# A helical minibinder against a Knr4/Smi1-like protein

The target was a Knr4/Smi1-like domain-containing protein from Hymenobacter, possibly a single domain of it: MKAELITRLRRFLAQHKLFGGQPATEAQLAGAEQGLGVRFEADYRQFMALFGGSYVGVPVYGFNNCAMLPDTTVVGLTLDLRAAYRPQDRWPVLERSYVVSMTGSGDPIIINAQGLVVVFYHDCEQEDVLAATFQELIEQNLPD

The starting binder had 89 residues: GKEKIIEILREIIKKIKELKEKLKKIFDKAVEEVIEEAKEEIKSGEDAEEVKEEASNTISIILYFWYSIADFLSLAIFRIRRAIEELKQ

Predicted complex (target, then binder):
């Protein structure tokens, strides 16, 4: 992530002290990558290492989530969604993806194997690219 | 049958979305009230910097509870959608 965005995030979380989680350890990050069979996108990985699961205009699920977010991890959310969709082959890209966020309507926001941020809108059964990187997703949602 | 259960679950999702909208209005009004009270305190001669800091802290707490509730309800919708997918099997 750009140093300017990290500075904005630190300022936002200093202003909203209850919105930030705790830094993820390398063991947590590597264990999750192995357990999910993925390689975390660089900006998401750095975000987790710096802030953990935080609310920054959008919920960011990961590790050591702030108290406002559920106590579930990116691993738990991803495995639950994969299990639900696998029998119907409804969203096959998910087997190489991971759930990092959610819309206000309960639609999962994932990062795919190419590092693209993608949402699956259940109401219209449409997959959309929201951002090319996790950093862009955050820039679009972080309040000023 | 399964079709009726799925229909009921979709209606519950709709009701949860409606509840979120109503709650958002309540929390938005609470934030507005804090701002208006801060303006009145400054007009009455209170220390403006101290009043603004207290208001900002109060608003952060209000937003904390709103976003906690909002995320909980969004996750509930996600779990209901997962249950619907399992029923279609």
């Amino acid at each position: 992530m750009k140093a300017e965005l990290i500075t904005r995030l630190r300022r936002f979380l200093a202003q909203h002290k209850l919105f930030g989680g705790q830094p993820a350890t390398e063991a947590q990050l590597a264990g999750a990558e192995q357990g999910l069979g993925v390689r975390f996108e660089a900006d998401y990985r750095q975000f987790m290492a710096l802030f953990g699961g935080s609310y920054v205009g959008v919920p960011v699920y990961g590790f050591n989530n702030c108290a406002m977010l559920p106590d579930t991890t990116v691993v738990g959310l991803t495995l639950d969604l994969r299990a639900a969709y696998r029998p119907q082959d409804r969203w096959p890209v998910l087997e190489r993806s991971y759930v990092v966020s959610m819309t206000g309507s309960g639609d999962p926001i994932i990062i795919n194997a190419q590092g693209l941020v993608v949402v699956f809108y259940h109401d219209c059964e449409q997959e959309d690219v929201l951002a090319a990187t996790f950093q862009e997703l955050i820039e679009q949602n972080l309040p000023d | 049958g399964k079709e009726k259960i799925i229909e009921i679950l979709r209606e519950i999702i709709k009701k949860i979305k409606e509840l979120k909208e109503k709650l958002k209005k309540i929390f938005d009004k609470a934030v507005e009230e804090v701002i208006e009270e801060a303006k009145e305190e400054i007009k009455s001669g209170e220390d403006a910097e101290e009043v603004k800091e207290e208001a900002s802290n109060t608003i952060s707490i209000i937003l904390y509870f709103w976003y906690s509730i909002a995320d909980f309800l969004s996750l509930a919708i996600f779990r209901i959608r997962r249950a619907i997918e399992e029923l279609k099997q």

The binder's second helix lay across a site running from target H16, L18 and F19, past M68 and P70, to L77, L81, M102 and the G104–P108 segment. Target D80, R90, D107 and D123 supplied charges around the far end. All structures and binding effects here were computed and would need experimental confirmation.

## Round 1: K17S/K20T/R82F

With K17S/K20T/R82F, the binder's predicted hold on the target was essentially unchanged. Binder S17 and T20 gave up a salt bridge to target D123 and a hydrogen bond to the G104 backbone, respectively. Binder F82 traded a salt bridge with target D80 for added packing against target L81. Gains and losses may have cancelled, and the starting design remained the current lead.

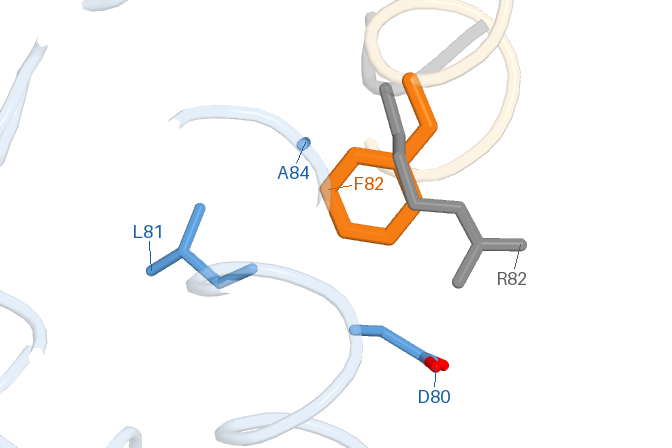
R82F beside target D80, L81 and A84, with the old side chain gray, the new one orange and target residues blue. Here and below, any dashes link polar atoms that lie close in one sampled model; the description keeps to bonds found in a majority of the models.

## Round 2: S56A/L63F/E85H

The next set, S56A/L63F/E85H, tended to worsen predicted binding and was dropped. Binder A56 lacked the hydroxyl that had bonded to target Q15, while F63 only grazed target F19. Binder H85 exchanged a salt bridge with target R90 for a hydrogen bond to the target's A84 backbone. No single substitution could be blamed.

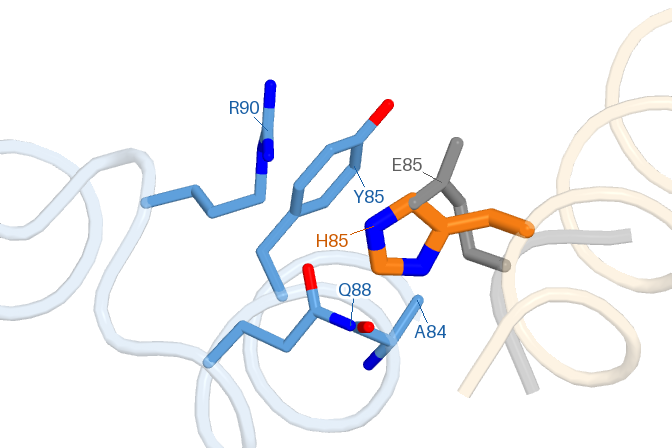
E85H near target A84, Y85 and R90.

## Round 3: R81K/R82K

The R81K/R82K variant's computed affinity was higher, and it became the current lead. Binder K81 kept the hydrogen bond to the target's S105 backbone and the salt bridge to D107, though not that to D123. Binder K82 still paired with target D80, and binder F78 gained contact with target H122. Lysine's smaller charged tip may have eased the fit, but the contacts offered no clear explanation.

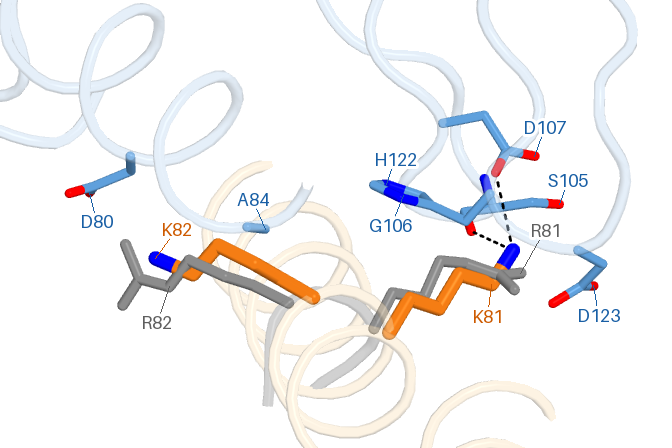
R81K/R82K among target D80, S105, D107, H122 and D123.

## Round 4: Y67F/S74G/E86Y

The Y67F/S74G/E86Y variant was predicted to associate with the target less readily than the current lead. Binder F67 retained the tyrosine's packing on target F19, Y55 and M68. Binder G74, however, lost the hydrogen bond to the target's G104 backbone, and Y86 left target A84. Glycine also favors helices poorly, making it a plausible contributor. The set was discarded.

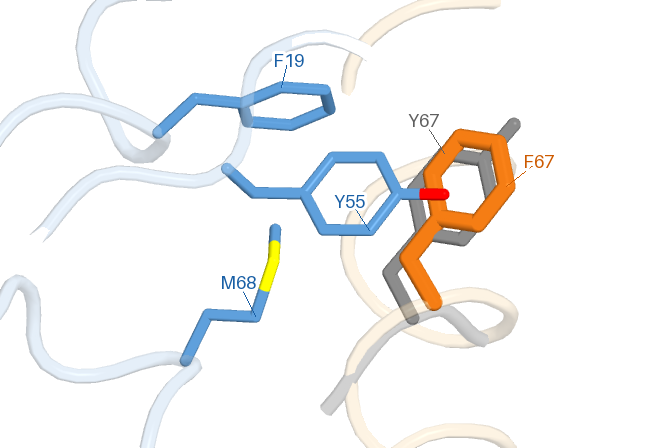
Y67F against target F19, Y55 and M68.

## Round 5: Y64F/D71A/E85V

Once Y64F/D71A/E85V was introduced, the modelled interaction strengthened, and this variant became the current lead. Binder F64 added target F19 and A67 to its contacts with L18 and M68. Binder A71 surrendered a hydrogen bond to target Y61, while neighboring F72 settled onto target L69 and P70. Binder V85 lay on target A84 and Y85, abandoning the salt bridge to R90; binder K82 also lost its bridge to target D80. Together, the changes suggested that nonpolar packing repaid the lost polar bonds, perhaps because stripping water from carboxylates is costly.

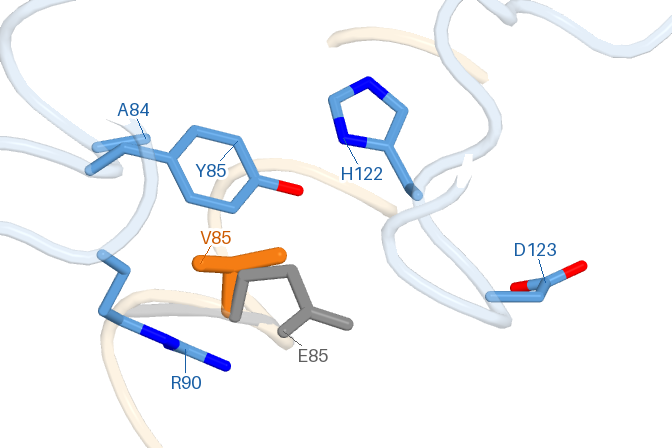
E85V beside target A84, Y85 and R90.

## Round 6: F72L/F78I/K81L

With F72L/F78I/K81L, the predicted hold loosened drastically, and the variant was rejected. No reliable bound arrangement emerged, so its contacts could not be read. The substitutions had removed the binder ring resting on target L69 and P70, the ring among target L77, L81 and M102, and the charge facing target D107 and D123. Their combined loss probably left too little to position the helix.

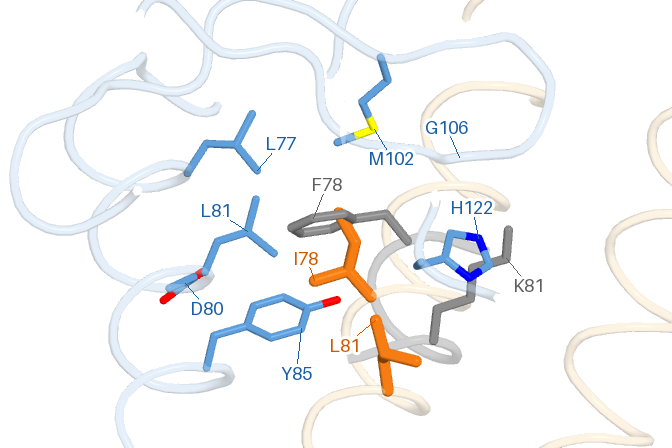
F78I/K81L with target L77, L81, M102 and H122.

## Round 7: K20Q/F72H

The pair K20Q/F72H tended to leave predicted binding alone and was not adopted. Binder Q20 preserved the hydrogen bond to the target's G104 backbone, as an amide donor can. Binder H72 kept target P70 but lost L69, while binder A71 moved against target P70. A smaller, more polar ring seemed adequate here.

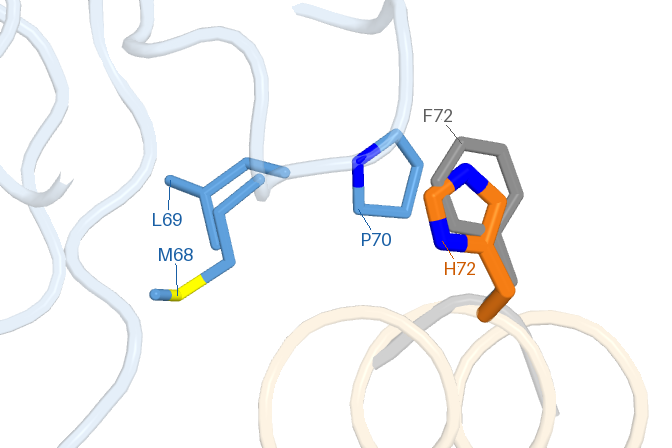
F72H near target M68, L69 and P70.

## Round 8: F78L/K81L

Compared with the current lead, the F78L/K81L variant had lower computed affinity and was set aside. Binder L78 retained most of the phenylalanine's contacts but did not reach target L77. Binder L81 still touched target H122, yet could neither bond to the S105 backbone nor pair with D107 and D123, the lysine's partners in the current lead. Either loss could have mattered.

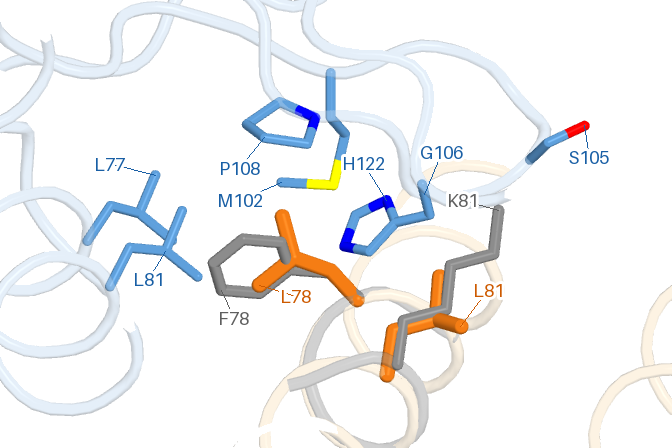
F78L/K81L among target L77, M102, S105, P108 and H122.

## Round 9: S68I/K81F

For S68I/K81F, predicted association was less favorable, and the current lead stood. Binder I68 packed on target M68 but lost the serine's hydrogen bond to its backbone. Binder F81 found target Y85, F120 and H122 while forfeiting all the lysine's polar bonds. As in round 8, hydrophobic contact appeared a poor replacement for a positive charge beside the target's aspartates.

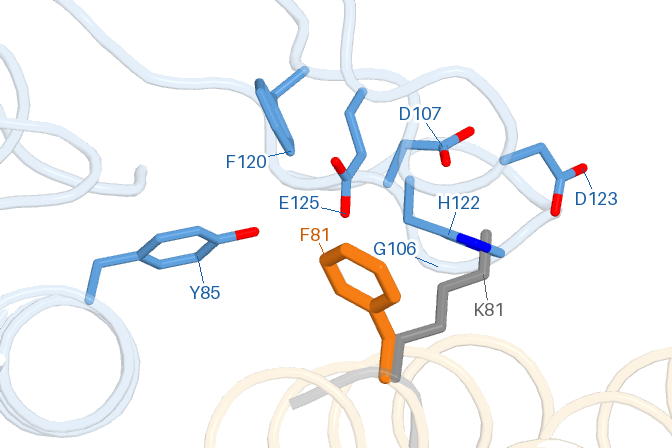
K81F near target Y85, D107, F120, H122 and D123.

## Round 10: F64N/F78H

After F64N/F78H was introduced, the modelled interaction weakened, so neither substitution was kept. Binder N64 lost target A67 and placed an amide against nonpolar L18, F19 and M68. Binder H78 formed hydrogen bonds to target H122 and the G106 backbone but withdrew from target L77 and L81. The new bonds apparently did not repay the lost hydrophobic burial.

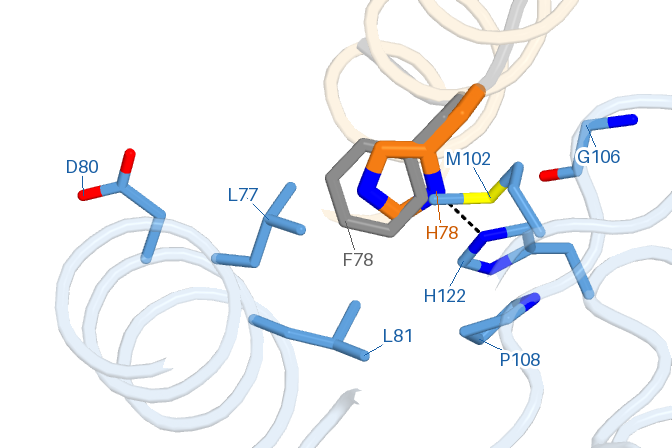
F78H among target L77, L81, G106 and H122.

## Round 11: S68G/V85Y

With S68G/V85Y, the predicted hold stayed about the same, as did the current lead. Binder G68 scarcely met target M68, and the tyrosine at binder position 85 covered target A84 and Y85, as valine had. The serine's hydrogen bond thus seemed dispensable, so its loss alone was unlikely to explain round 9.

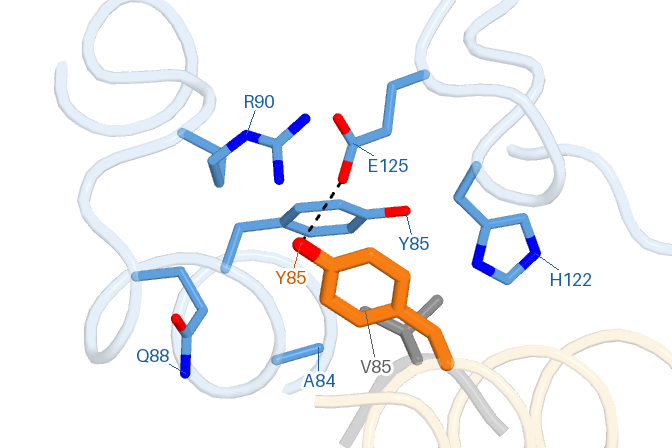
V85Y beside target A84, Y85 and R90.

## Round 12: L75Q/E86D

The combination L75Q/E86D tended to worsen predicted binding and was dropped. Binder Q75 still met target P70 and M102, but brought a polar amide to a surface better suited to leucine. The shorter binder D86 barely reached target A84. Binder F64 and F72 also lost target F19 and L69, respectively, suggesting a small shift along the helix.

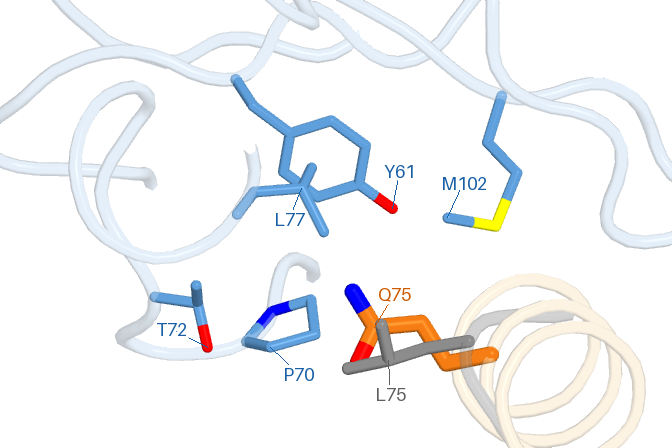
L75Q near target P70, L77 and M102.

## Round 13: K20D/E86R

The K20D/E86R variant's computed affinity roughly matched that of the current lead, which was retained. Binder D20 lost the hydrogen bond to the target's G104 backbone, and R86 merely brushed target D80, A83 and A84. Tolerance of both charge reversals suggested that these positions were peripheral.

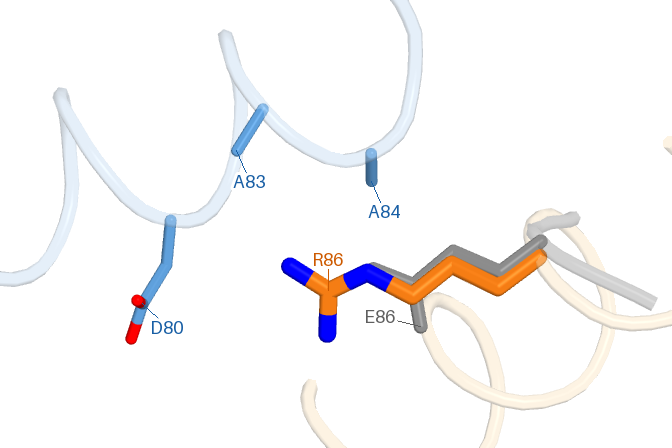
E86R near target D80, A83 and A84.

## Round 14: S74P/K82E

The S74P/K82E variant was predicted to associate far less readily and was rejected. Binder P74 lost target M102 and the hydrogen bond to the G104 backbone; proline, lacking an amide hydrogen, also disrupts helices. Binder E82 lost target A84 and set a negative charge beside target D80. Even distant binder S60 lost its bond to target H16, consistent with a displaced helix.

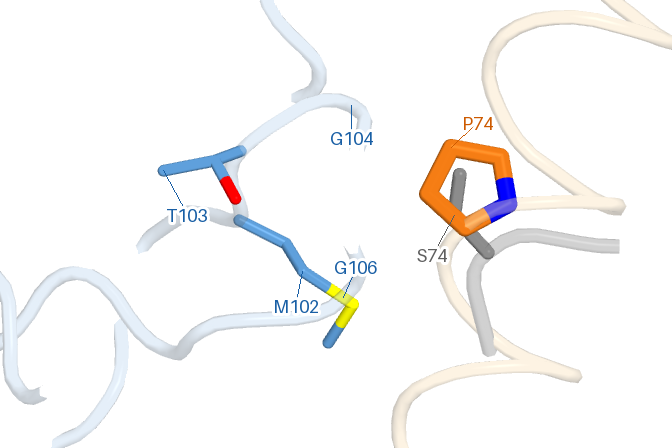
S74P beside target M102, G104 and G106.

## Round 15: L75R/V85R

Once L75R/V85R was introduced, the modelled interaction weakened sharply, and the pair was discarded. Binder R75 brought a charge against target M102 and lost P70, while binder F72 came off target L69 and P70. Binder R85 gained a salt bridge to target E125 but approached the like charge of R90. Both poorly hydrated charge and repulsion were plausible penalties.

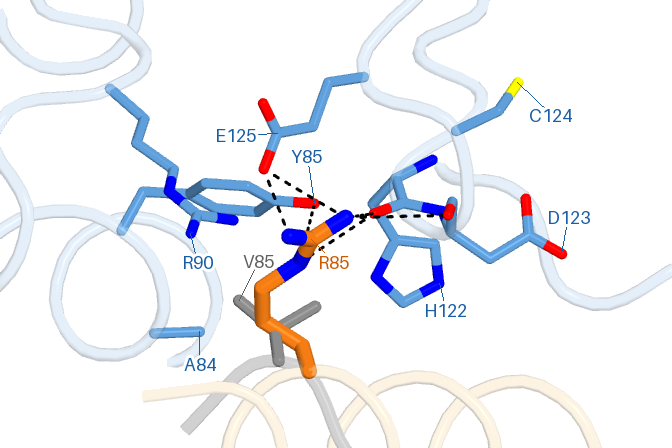
V85R among target Y85, R90 and E125.

## Round 16: F64M/V85L/E86S

With F64M/V85L/E86S, the predicted hold loosened, and the current lead was kept. Binder M64 retained target L18, F19 and M68 but lost A67; a flexible chain may have covered this patch less well than a ring. Binder L85 kept the valine's partners, whereas S86 left target A84. These modest changes did not identify a cause.

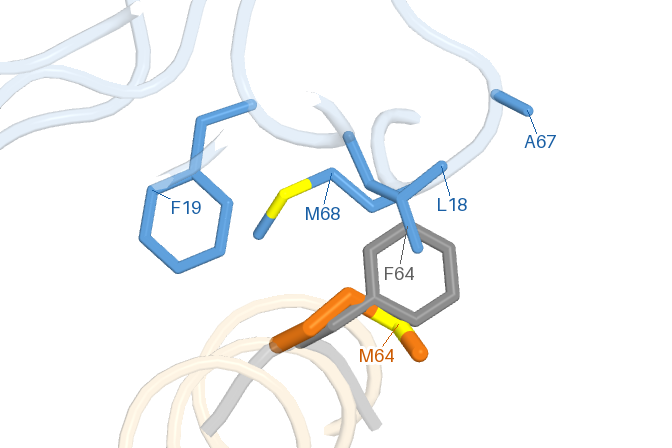
F64M against target L18, F19, A67 and M68.

## Round 17: K20L/L75M

The pair K20L/L75M tended to leave predicted binding as it was and was not carried forward. Binder L20 lost the hydrogen bond to target G104, again with no evident cost. Binder M75 kept target P70 and M102 and extended to Y61 and L77. Alongside the glutamine and arginine variants, this suggested that position 75 chiefly needed nonpolar character.

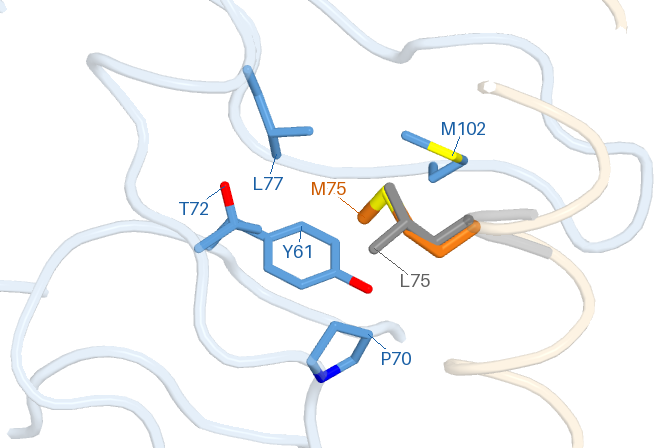
L75M among target Y61, P70, L77 and M102.

## Round 18: K82G/V85P

The K82G/V85P variant's computed affinity was lower, and it was set aside. Binder G82 had no side chain to lay against target D80 and A84, while P85 kept target Y85 but lost A84. Both residues could also have frayed the end of the binder's helix.

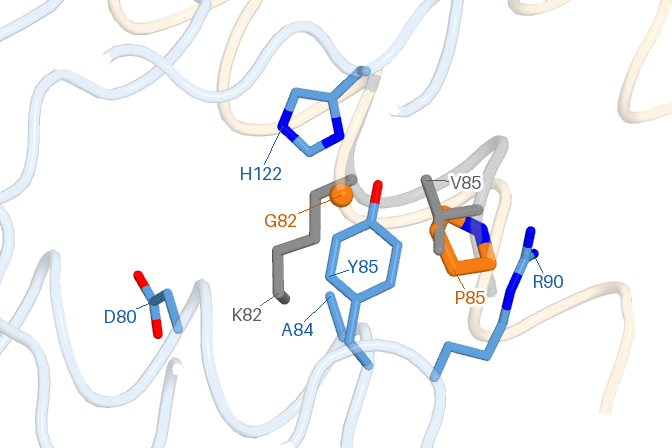
K82G/V85P near target D80, A84 and Y85.

## Round 19: A71K/E86L

The A71K/E86L variant was predicted to associate less readily than the current lead and was not retained. Binder L86 preserved contact with target A84. Binder K71 reached target Y55 and P59 without finding a charged partner, and binder F72 left target L69 and P70. That packing had appeared with alanine at position 71, suggesting that a small residue there let the helix sit closer.

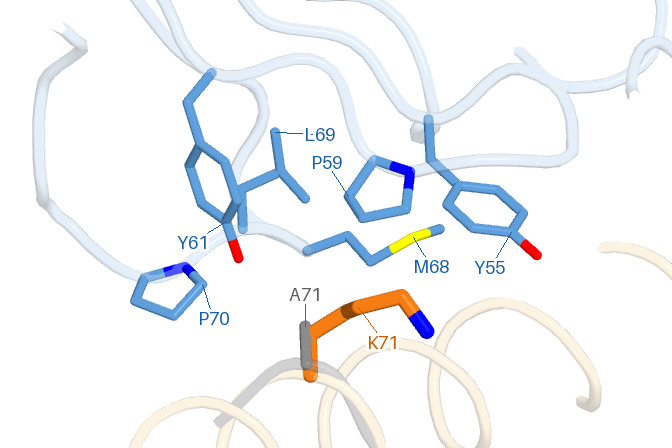
A71K near target Y55, P59, L69 and P70.

## The resulting design

The best design overall came from round 5 and carried Y64F/D71A/R81K/R82K/E85V: GKEKIIEILREIIKKIKELKEKLKKIFDKAVEEVIEEAKEEIKSGEDAEEVKEEASNTISIILFFWYSIAAFLSLAIFRIKKAIVELKQ

Its predicted binding was far better than that of the starting design, and its interface was modelled with confidence.

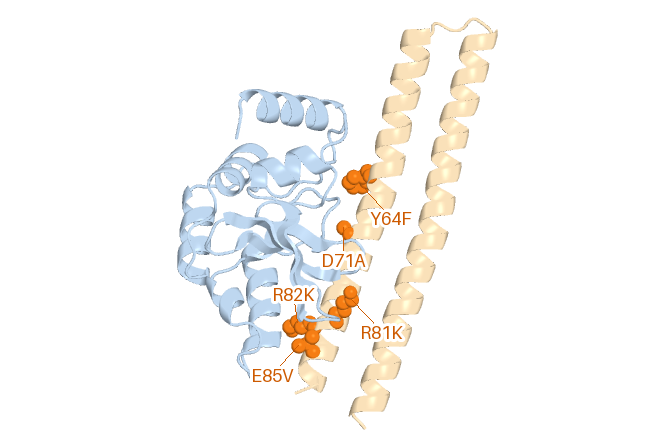
The final complex, with the target pale blue, the binder pale orange and side chains that differ from the start as orange spheres.

## What the target wants from a binder

Because substitutions were always combined, these preferences are inferences. The predictions favored a largely nonpolar face on an unbroken helix: phenylalanine at binder position 64 against target L18, F19, A67 and M68; leucine or methionine at 75 against target P70 and M102; and phenylalanine at 78 against target L77, L81, M102 and P108. Supporting these were binder Y67 on target F19 and Y55, a ring at 72 on target P70, a small residue at 71, and valine or tyrosine at 85 over target A84 and Y85.

Among polar groups, the predictions favored lysine at binder position 81, facing target D107, D123 and the S105 backbone, and serine at 74 beside target G104. Lysine suited binder position 82, although phenylalanine was tolerated, and position 20 accepted varied chemistry. They disfavored polar or charged residues at binder positions 64, 75 and 78, loss of the charge at 81, lysine at 71, glutamate at 82, arginine at 85, and proline or glycine at 74 or toward the helix's end.